Reshaping an antibody interface with GroES

The target was the co-chaperonin GroES from Candidatus Zambryskibacteria: MKKIIPIGERVLVRPFTEEDLKSKKASSGIILPDSVSKEKSAQGKVLSVGETKKVKVGDTVVFSKYSYDEIEMDGEELYLIKEENILAIIK

The starting binder was an antibody Fv: VH: QVQLQQPGAELVKPGASVKLSCKASGYTSSFSLFHWVKQRPGHGLEWIGEIILVFGNTNYNEKIQKKATLTADKSSSTAFMQLSSLTSEDSAVYYCAREAGFSYLDVWGAGTTVTVSS VL: DILLTQSPAILSVSPGERVSFSCRASQSVIFFLHWYQQRTNGSPRLLIKYATDLQSGIPSRFSGSGSGTDFTLSINSVESEDIANYYCQQGLIRLWTFGSGTKLEIK

Predicted starting complex, target first:
């Protein structure tokens, strides 16, 4: 079984798809609305972590759309994100 | 379409281990998260942990991590949970379930009843 | 950890009545609250996802409402096949949790 282990203070994230969010508009949810960030942020689930200080596996995080690297495996996209570019942990 | 097949029952002695299987059929997704949920008789549902079938990455409920070890075999589309050092408190039905969207479980196996008795 | 408190523990109703199930979270889960039905000797079945969204294949007599900390599952006209335990589950916060359940009985 292959595992992806982020190096340094990086996290591996499965992003929320637009299909996950279609039924919920910013006015009805607490996920950061576009009017606050103007499409500069996204959300996702943390699948794996490197040497992070605050972010843990299983967390739901908000991150900058412009600060991740993409990994494609089996036709699916995952994001590698430095912890410093994680804007919030939804608690 | 997607179905999760679990064996119906396992009878084990105290102190032993058991490895439970959950075979997905009709499944094609690379990012499927499979979850394990425990239900003791007369009790509610308790989340054990999750595994990404393709990558093997896991996340556990810290209270029971020492009991359960999650593994997967991508080639057979099968998730496994090994429970070790069993006691009577581990007698329960153990469900596997598939996560869809974010955070909900849309397909459930029929569960495996584990009975720990001397 | 988020505690999900379901009340009452048992609901006893007559066929055709409207019934409501309560789930209260110890802190906000936004809309990441899902409802499941479990019949005797059965596995859980997803009814409502994201607090309000009816799962495909679930009868329209089921509905969900609420957000944040207070959530309600409703059946507008109970049928005999609805006899079951009902559980809420939150998936926002690490360490997913389930409510303690509400048993629906027919008088």
């Amino acid at each position: 079984m292959k595992k992806i282990i982020p190096i340094g203070e990086r996290v591996l994230v499965r992003p929320f798809t637009e299909e996950d969010l279609k039924s919920k508009k910013a006015s009805s949810g607490i996920i950061l609305p576009d009017s606050v960030s103007k499409e500069k942020s996204a959300q996702g689930k943390v699948l794996s972590v490197g040497e992070t200080k605050k972010v843990k596996v299983g967390d739901t995080v908000v991150f900058s759309k412009y600060s991740y690297d993409e990994i494609e495996m089996d036709g699916e996209e995952l994001y590698l994100i430095k912890e410093e570019n994680i804007l919030a942990i939804i608690k | 379409q997607v179905q999760l097949q679990q064996p119906g029952a396992e009878l084990v002695k105290p102190g032993a281990s058991v490895k439970l299987s959950c075979k997905a059929s009709g499944y094609t997704s690379s990012f499927s998260l499979f979850h394990w949920v425990k239900q003791r008789p007369g009790h509610g549902l308790e989340w054990i942990g999750e595994i990404i079938l393709v990558f093997g990455n896991t996340n556990y409920n810290e209270k029971i991590q020492k009991k359960a070890t999650l593994t997967a075999d991508k080639s057979s589309s099968t998730a496994f949970m090994q429970l070790s050092s069993l006691t009577s408190e581990d007698s329960a039905v153990y469900y596997c379930a598939r996560e869809a969207g974010f955070s909900y479980l849309d397909v459930w196996g029929a569960g495996t009843t584990v009975t720990v008795s001397s | 950890d988020i505690l999900l408190t379901q009340s009452p523990a048992i609901l006893s109703v007559s066929p055709g009545e409207r019934v409501s199930f309560s789930c209260r979270a110890s802190q906000s889960v936004i809309f990441f609250l899902h409802w499941y039905q479990q019949r005797t000797n059965g596995s859980p079945r997803l009814l409502i996802k994201y607090a309000t969204d009816l799962q495909s294949g679930i009868p329209s007599r089921f509905s969900g409402s609420g957000s944040g900390t207070d959530f309600t599952l409703s059946i507008n006209s109970v049928e005999s096949e609805d006899i079951a335990n009902y559980y809420c589950q939150q998936g926002l916060i690490r360490l997913w949790t389930f409510g303690s359940g509400t048993k629906l009985e027919i008088k």

Numbering runs sequentially along each chain. Antibody residues carry a VH or VL label, and unlabelled residues belong to GroES.

At the start, VH covered a largely strand surface including K45, L47, M73, E76 and L78, with VH E50 and VH E99 forming salt bridges to K45. VL reached F16, the helical residue K24, and the chain end at I90 and K91. All structures were computed, and every effect on binding was estimated from those models, without measurement. Each mutant was built on the best design so far, the working design, and compared with it.

1. The mutant combining VH S29G and VH N57F left predicted binding about the same. In CDR-H1, glycine gave up the serine's hydrogen bond to E76. In CDR-H2, phenylalanine traded a hydrogen bond to the L47 backbone for contact with K3 and S48. The new packing may have offset those losses, and the starting design stayed in place.

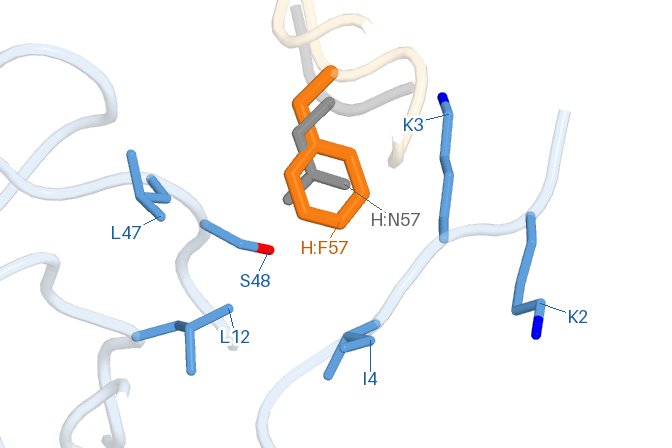
VH N57F is shown near K3, L47 and S48, with the old side chain gray, the new one orange and target residues blue. Each close-up shows one of several predicted models, with close polar atoms joined by dashes; the text follows the consensus of the predictions, so the two can differ.

2. With VH N57T, predicted binding was much stronger. Threonine kept the hydrogen bond to the L47 backbone and added contact with V57, while nearby VH F55 gained a backbone hydrogen bond to K3. A hydroxyl and a methyl on one short side chain probably suited this meeting of exposed backbone and nonpolar surface. This became the working design.

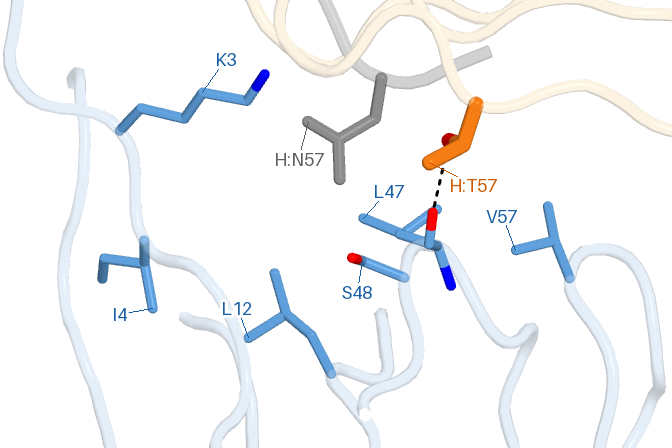
VH N57T is shown with L47, S48 and V57.

3. Pairing VH L33H with VH T58L had a negative predicted effect. Histidine lay against K45 as leucine had, and VH position 58 only grazed V57 either way. Elsewhere, VH S29 lost its hydrogen bond to E76 and VL D53 its salt bridge to K24. Neither mutation could be blamed alone, and both were dropped.

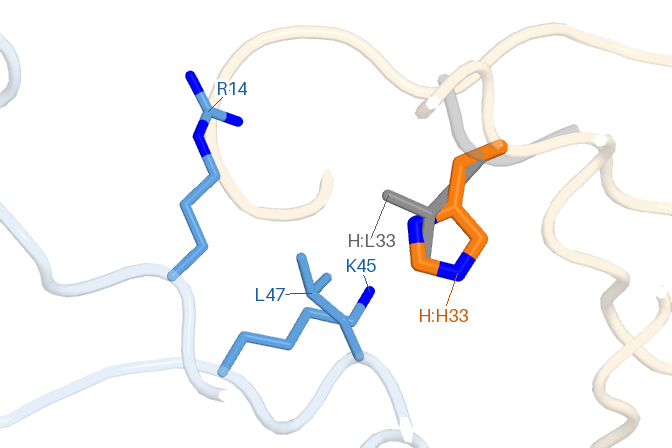
VH L33H is shown beside R14, K45 and L47.

4. VH F55H made predicted binding much weaker. Phenylalanine had rested against K3, L12 and L47, but histidine retained only K3, and VH T57 lost its bond to the L47 backbone. The smaller, more polar ring was probably a poor cover for the leucines, so phenylalanine stayed.

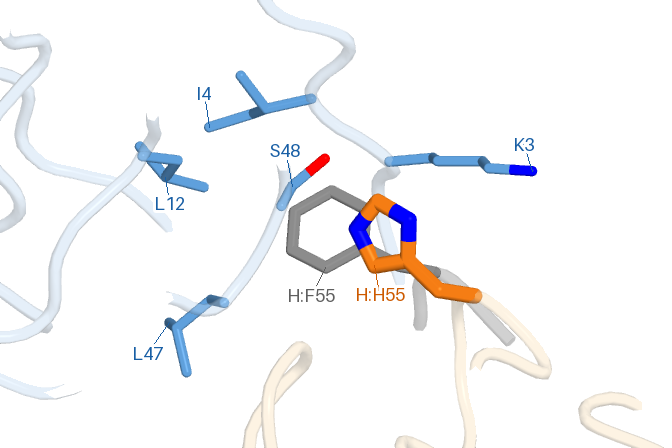
VH F55H is shown among K3, I4, L12 and L47.

5. For VH S32F with VL Y50K, the predicted effect was neutral. VH position 32 had no lasting contact with GroES before or after. In CDR-L2, lysine lost the backbone hydrogen bond that tyrosine had made with K24, while elsewhere VH E99 gained a salt bridge to R14. These changes may have balanced, and neither mutation was kept.

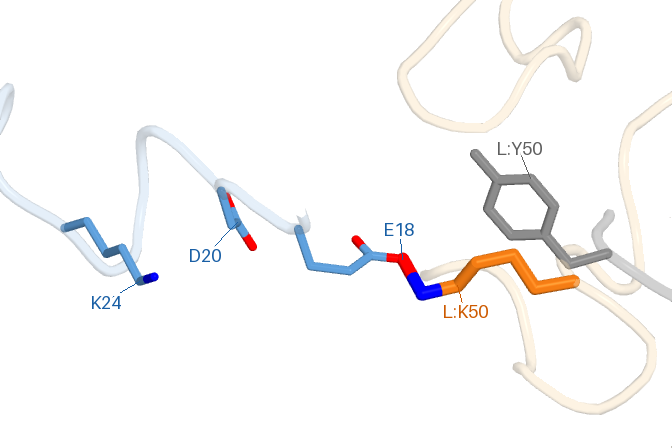
VL Y50K is shown near E18, D20 and K24.

6. Predicted binding was far weaker with VH T57I. The complex could not be modelled reliably, so there were no new contacts to interpret. Isoleucine is branched like threonine but is larger and lacks the hydroxyl, which suggested that nonpolar bulk could not replace the bond to the L47 backbone. Threonine remained.

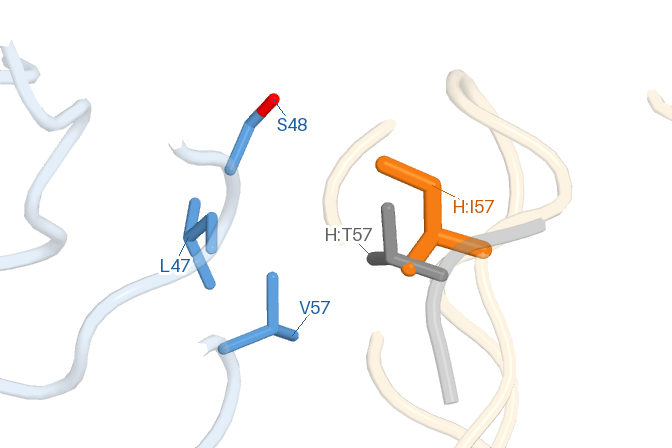
VH T57I is shown with L47, S48 and V57.

7. VL F31I made little difference to predicted binding. In CDR-L1, phenylalanine had touched L21, K24 and I31 of the target, whereas isoleucine reached only K24. The ring's wider coverage appeared dispensable, though a new salt bridge from VH E99 to R14 may have compensated. The working design was unchanged.

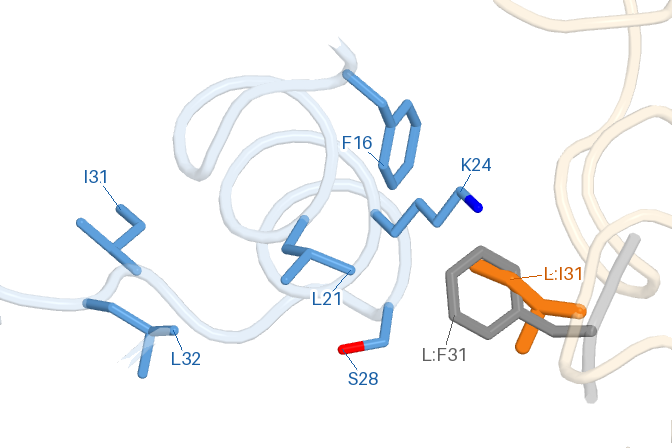
VL F31I is shown near the target's L21, K24 and I31.

8. With VL F31L, predicted binding again held level. Leucine contacted K25 in place of the ring's former partners. CDR-L2 lost hydrogen bonds and a salt bridge to K24, while VH E99 again paired with R14. This edge of the interface seemed tolerant of aliphatic replacements, but the mutation was not adopted.

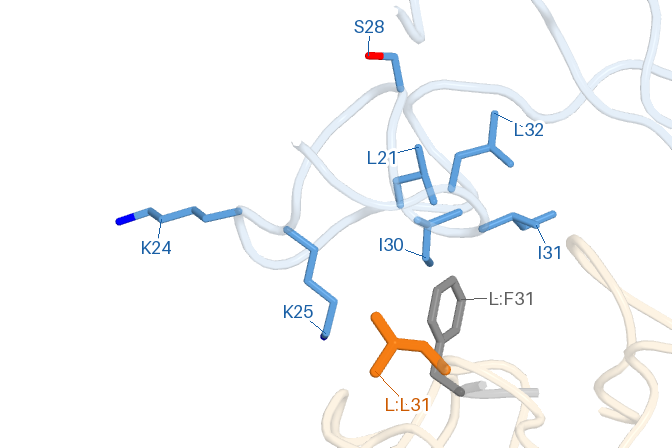
VL F31L is shown near L21, K24 and K25.

9. Together, VH I52V and VL T52D gave stronger predicted binding. The shorter valine preserved contact with L47. Aspartate turned a hydrogen bond with K24 into a salt bridge, taking over from VL D53, which also let go of S23. VH E99 gained the bridge to R14. The acid may have been better placed for K24, but the two mutations could not be credited separately. Both entered the working design.

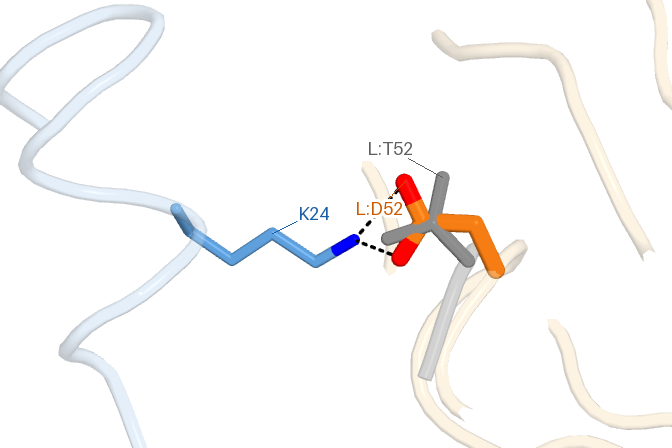
VL T52D is shown with K24.

10. The predicted effect of VH F31Y with VH T57Y was strongly negative. VH Y31 kept E76 and reached R14, but left the nonpolar M73 and L78. VH Y57 spread over K3, L12, L47 and S48 and hydrogen-bonded to the I4 backbone, giving up V57 and the bond to L47. Either loss could have mattered, and the broader contact did not make up for them. The pair was discarded.

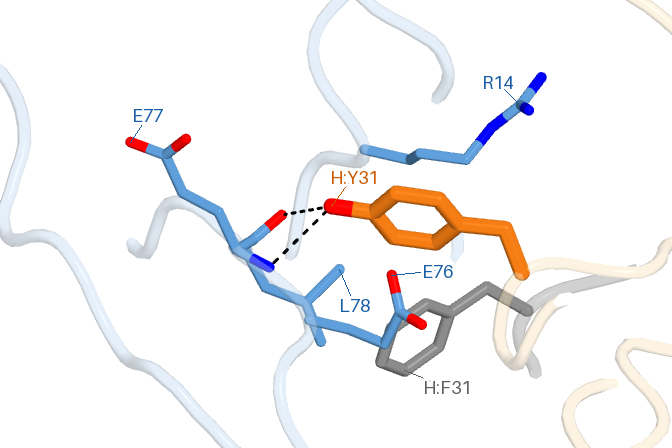
VH F31Y is shown near R14, E76 and L78, with the old binder laid onto the new pose.

11. VH T57I, now made on the updated working design, again gave far weaker predicted binding. Threonine had bonded to the L47 backbone and touched S48 and V57; with isoleucine, the antibody's placement was uncertain. The repeat supported a role for the small hydroxyl-bearing side chain, which was retained.

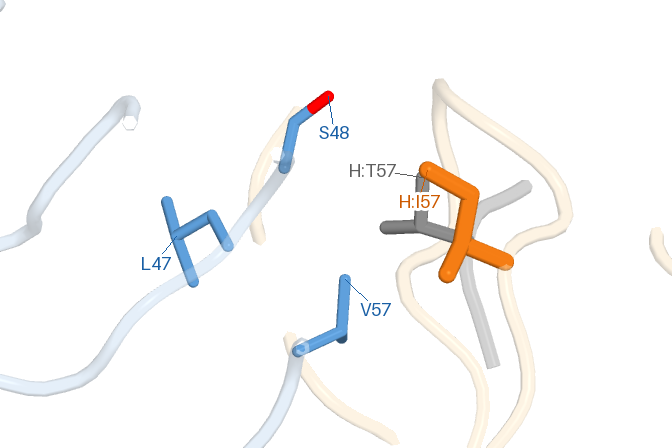
VH T57I is shown beside L47, S48 and V57.

12. VH N59M weakened predicted binding sharply. Methionine sat against G58 just as asparagine had, while VH L33 lost contact with L47 and VL D53 regained its hydrogen bond to S23. These modest shifts did not explain so large an effect. Asparagine stayed.

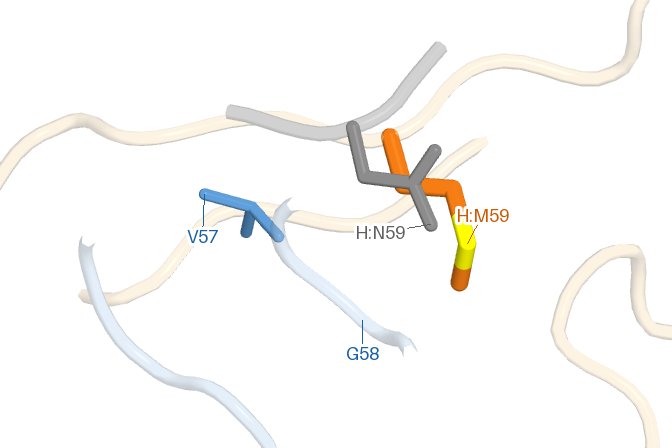
VH N59M is shown next to V57 and G58.

13. Combining VH N59R with VL F32H had a strongly negative predicted effect. The original residues had touched G58 and the target's F16 and I31, respectively, but the mutant yielded no trustworthy arrangement. A long side chain at VH position 59 may again have been unwelcome, or histidine may have suited the nonpolar patch poorly. Neither was kept.

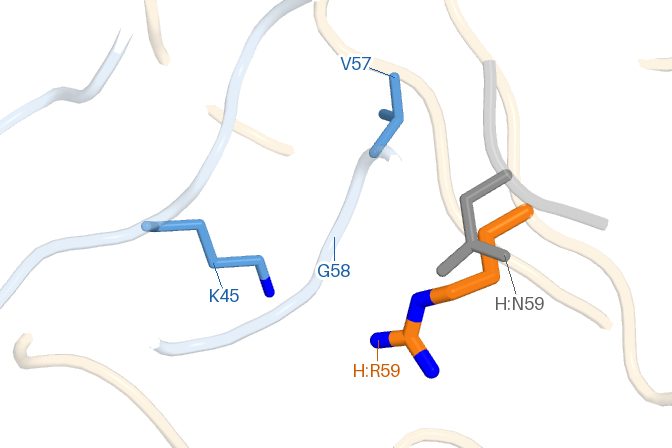
VH N59R is shown near K45, V57 and G58.

14. Predicted binding was weaker for VH F55Y. Tyrosine kept K3 and L12, added I4 and S48, and hydrogen-bonded to the I4 backbone, but it lost L47. Histidine had also lost L47, suggesting that a fully nonpolar ring covering this leucine mattered more than an added polar contact. The mutation was set aside.

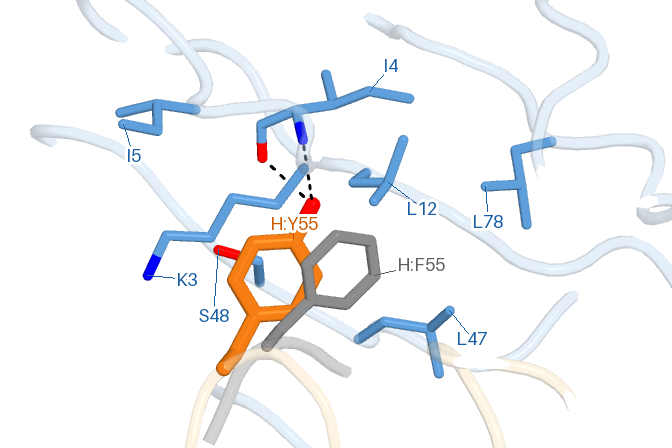
VH F55Y is shown among I4, L12, L47 and S48.

15. In CDR-L3, VL I93W had a negative predicted effect. Isoleucine had touched both I90 and K91, whereas tryptophan held only K91. VL Q27 also lost its hydrogen bond to the K91 backbone, and VL R94 its contact with D59. The bulky ring probably fitted the chain end less well, and isoleucine remained.

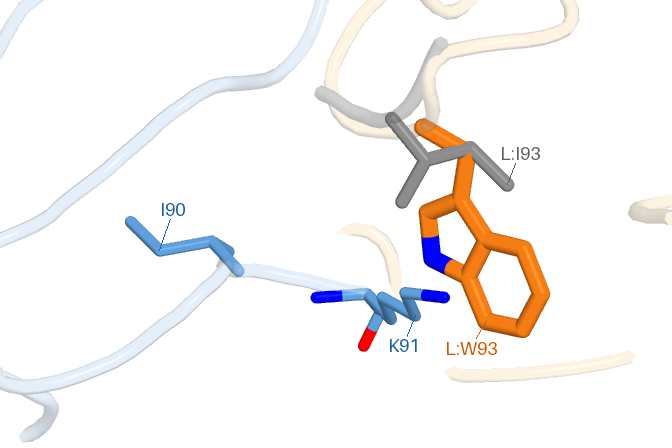
VL I93W is shown with I90 and K91.

16. VH V52I with VL F31Y produced weaker predicted binding. The restored isoleucine only brushed L47 and V57, and VH L33 lost L47 too. Tyrosine kept K24 but not the target's I31, and the salt bridge from VH E99 to R14 disappeared. This was consistent with valine fitting better beside L47, although tyrosine could have contributed. Neither was carried forward.

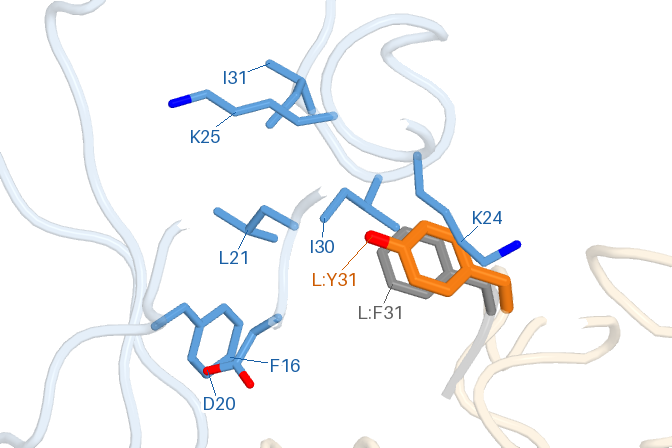
VL F31Y is shown near the target's L21, K24 and I31.

17. For VH F31I, the predicted effect was positive. Isoleucine preserved the contacts with M73, E76 and L78 and added a backbone hydrogen bond to R14. VH V54 also reached M73, although VH E99 lost its bridge to R14. The smaller nonpolar side chain may have let CDR-H1 settle closer, and the mutation joined the working design.

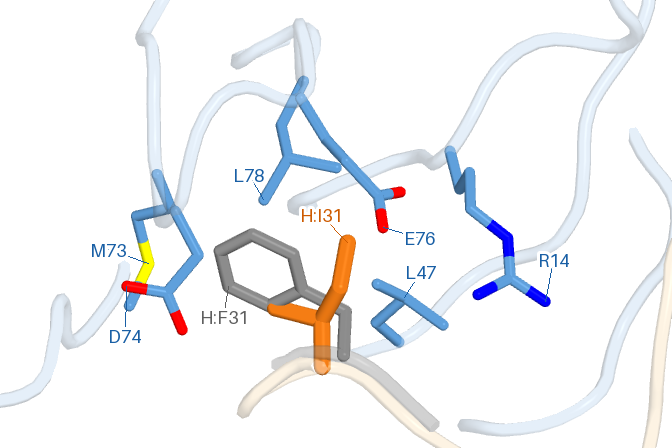
VH F31I is shown with R14, M73, E76 and L78.

The best design overall carried VH F31I, VH I52V, VH N57T and VL T52D. Its interface was modelled with confidence, and its predicted binding was much stronger than at the start.

Its sequence was: VH: QVQLQQPGAELVKPGASVKLSCKASGYTSSISLFHWVKQRPGHGLEWIGEIVLVFGTTNYNEKIQKKATLTADKSSSTAFMQLSSLTSEDSAVYYCAREAGFSYLDVWGAGTTVTVSS VL: DILLTQSPAILSVSPGERVSFSCRASQSVIFFLHWYQQRTNGSPRLLIKYADDLQSGIPSRFSGSGSGTDFTLSINSVESEDIANYYCQQGLIRLWTFGSGTKLEIK

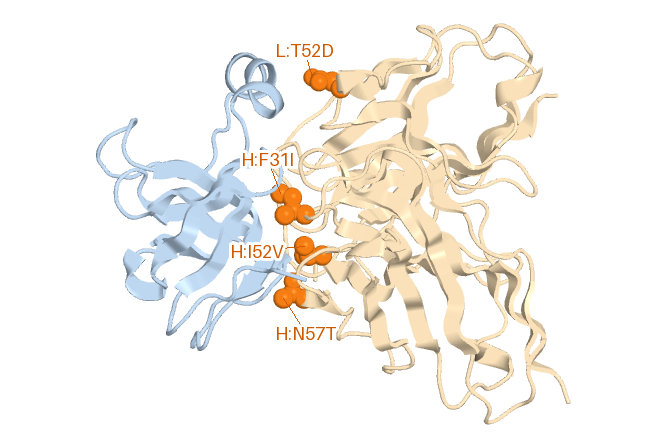
The final complex is shown with GroES pale blue, the antibody pale orange and side chains that differ from the start as orange spheres.

For this target, the predictions favored a closely fitted VH surface around L47. That meant threonine at VH 57 to bond with its backbone and touch V57, phenylalanine at VH 55 to cover L12 and L47, and possibly valine at VH 52. They also favored isoleucine at VH 31 against M73 and L78, asparagine at VH 59, and isoleucine at VL 93 against I90 and K91. Acids met the target's lysines, with VH E50 and VH E99 at K45 and VL D52 at K24, while VH F102 and VL F32 lay against F16, though none of these was tested alone. VL 31 tolerated aliphatic replacements. The models argued against polar rings at VH 55, isoleucine and probably tyrosine in place of VH T57, long side chains at VH 59, and tryptophan at VL 93.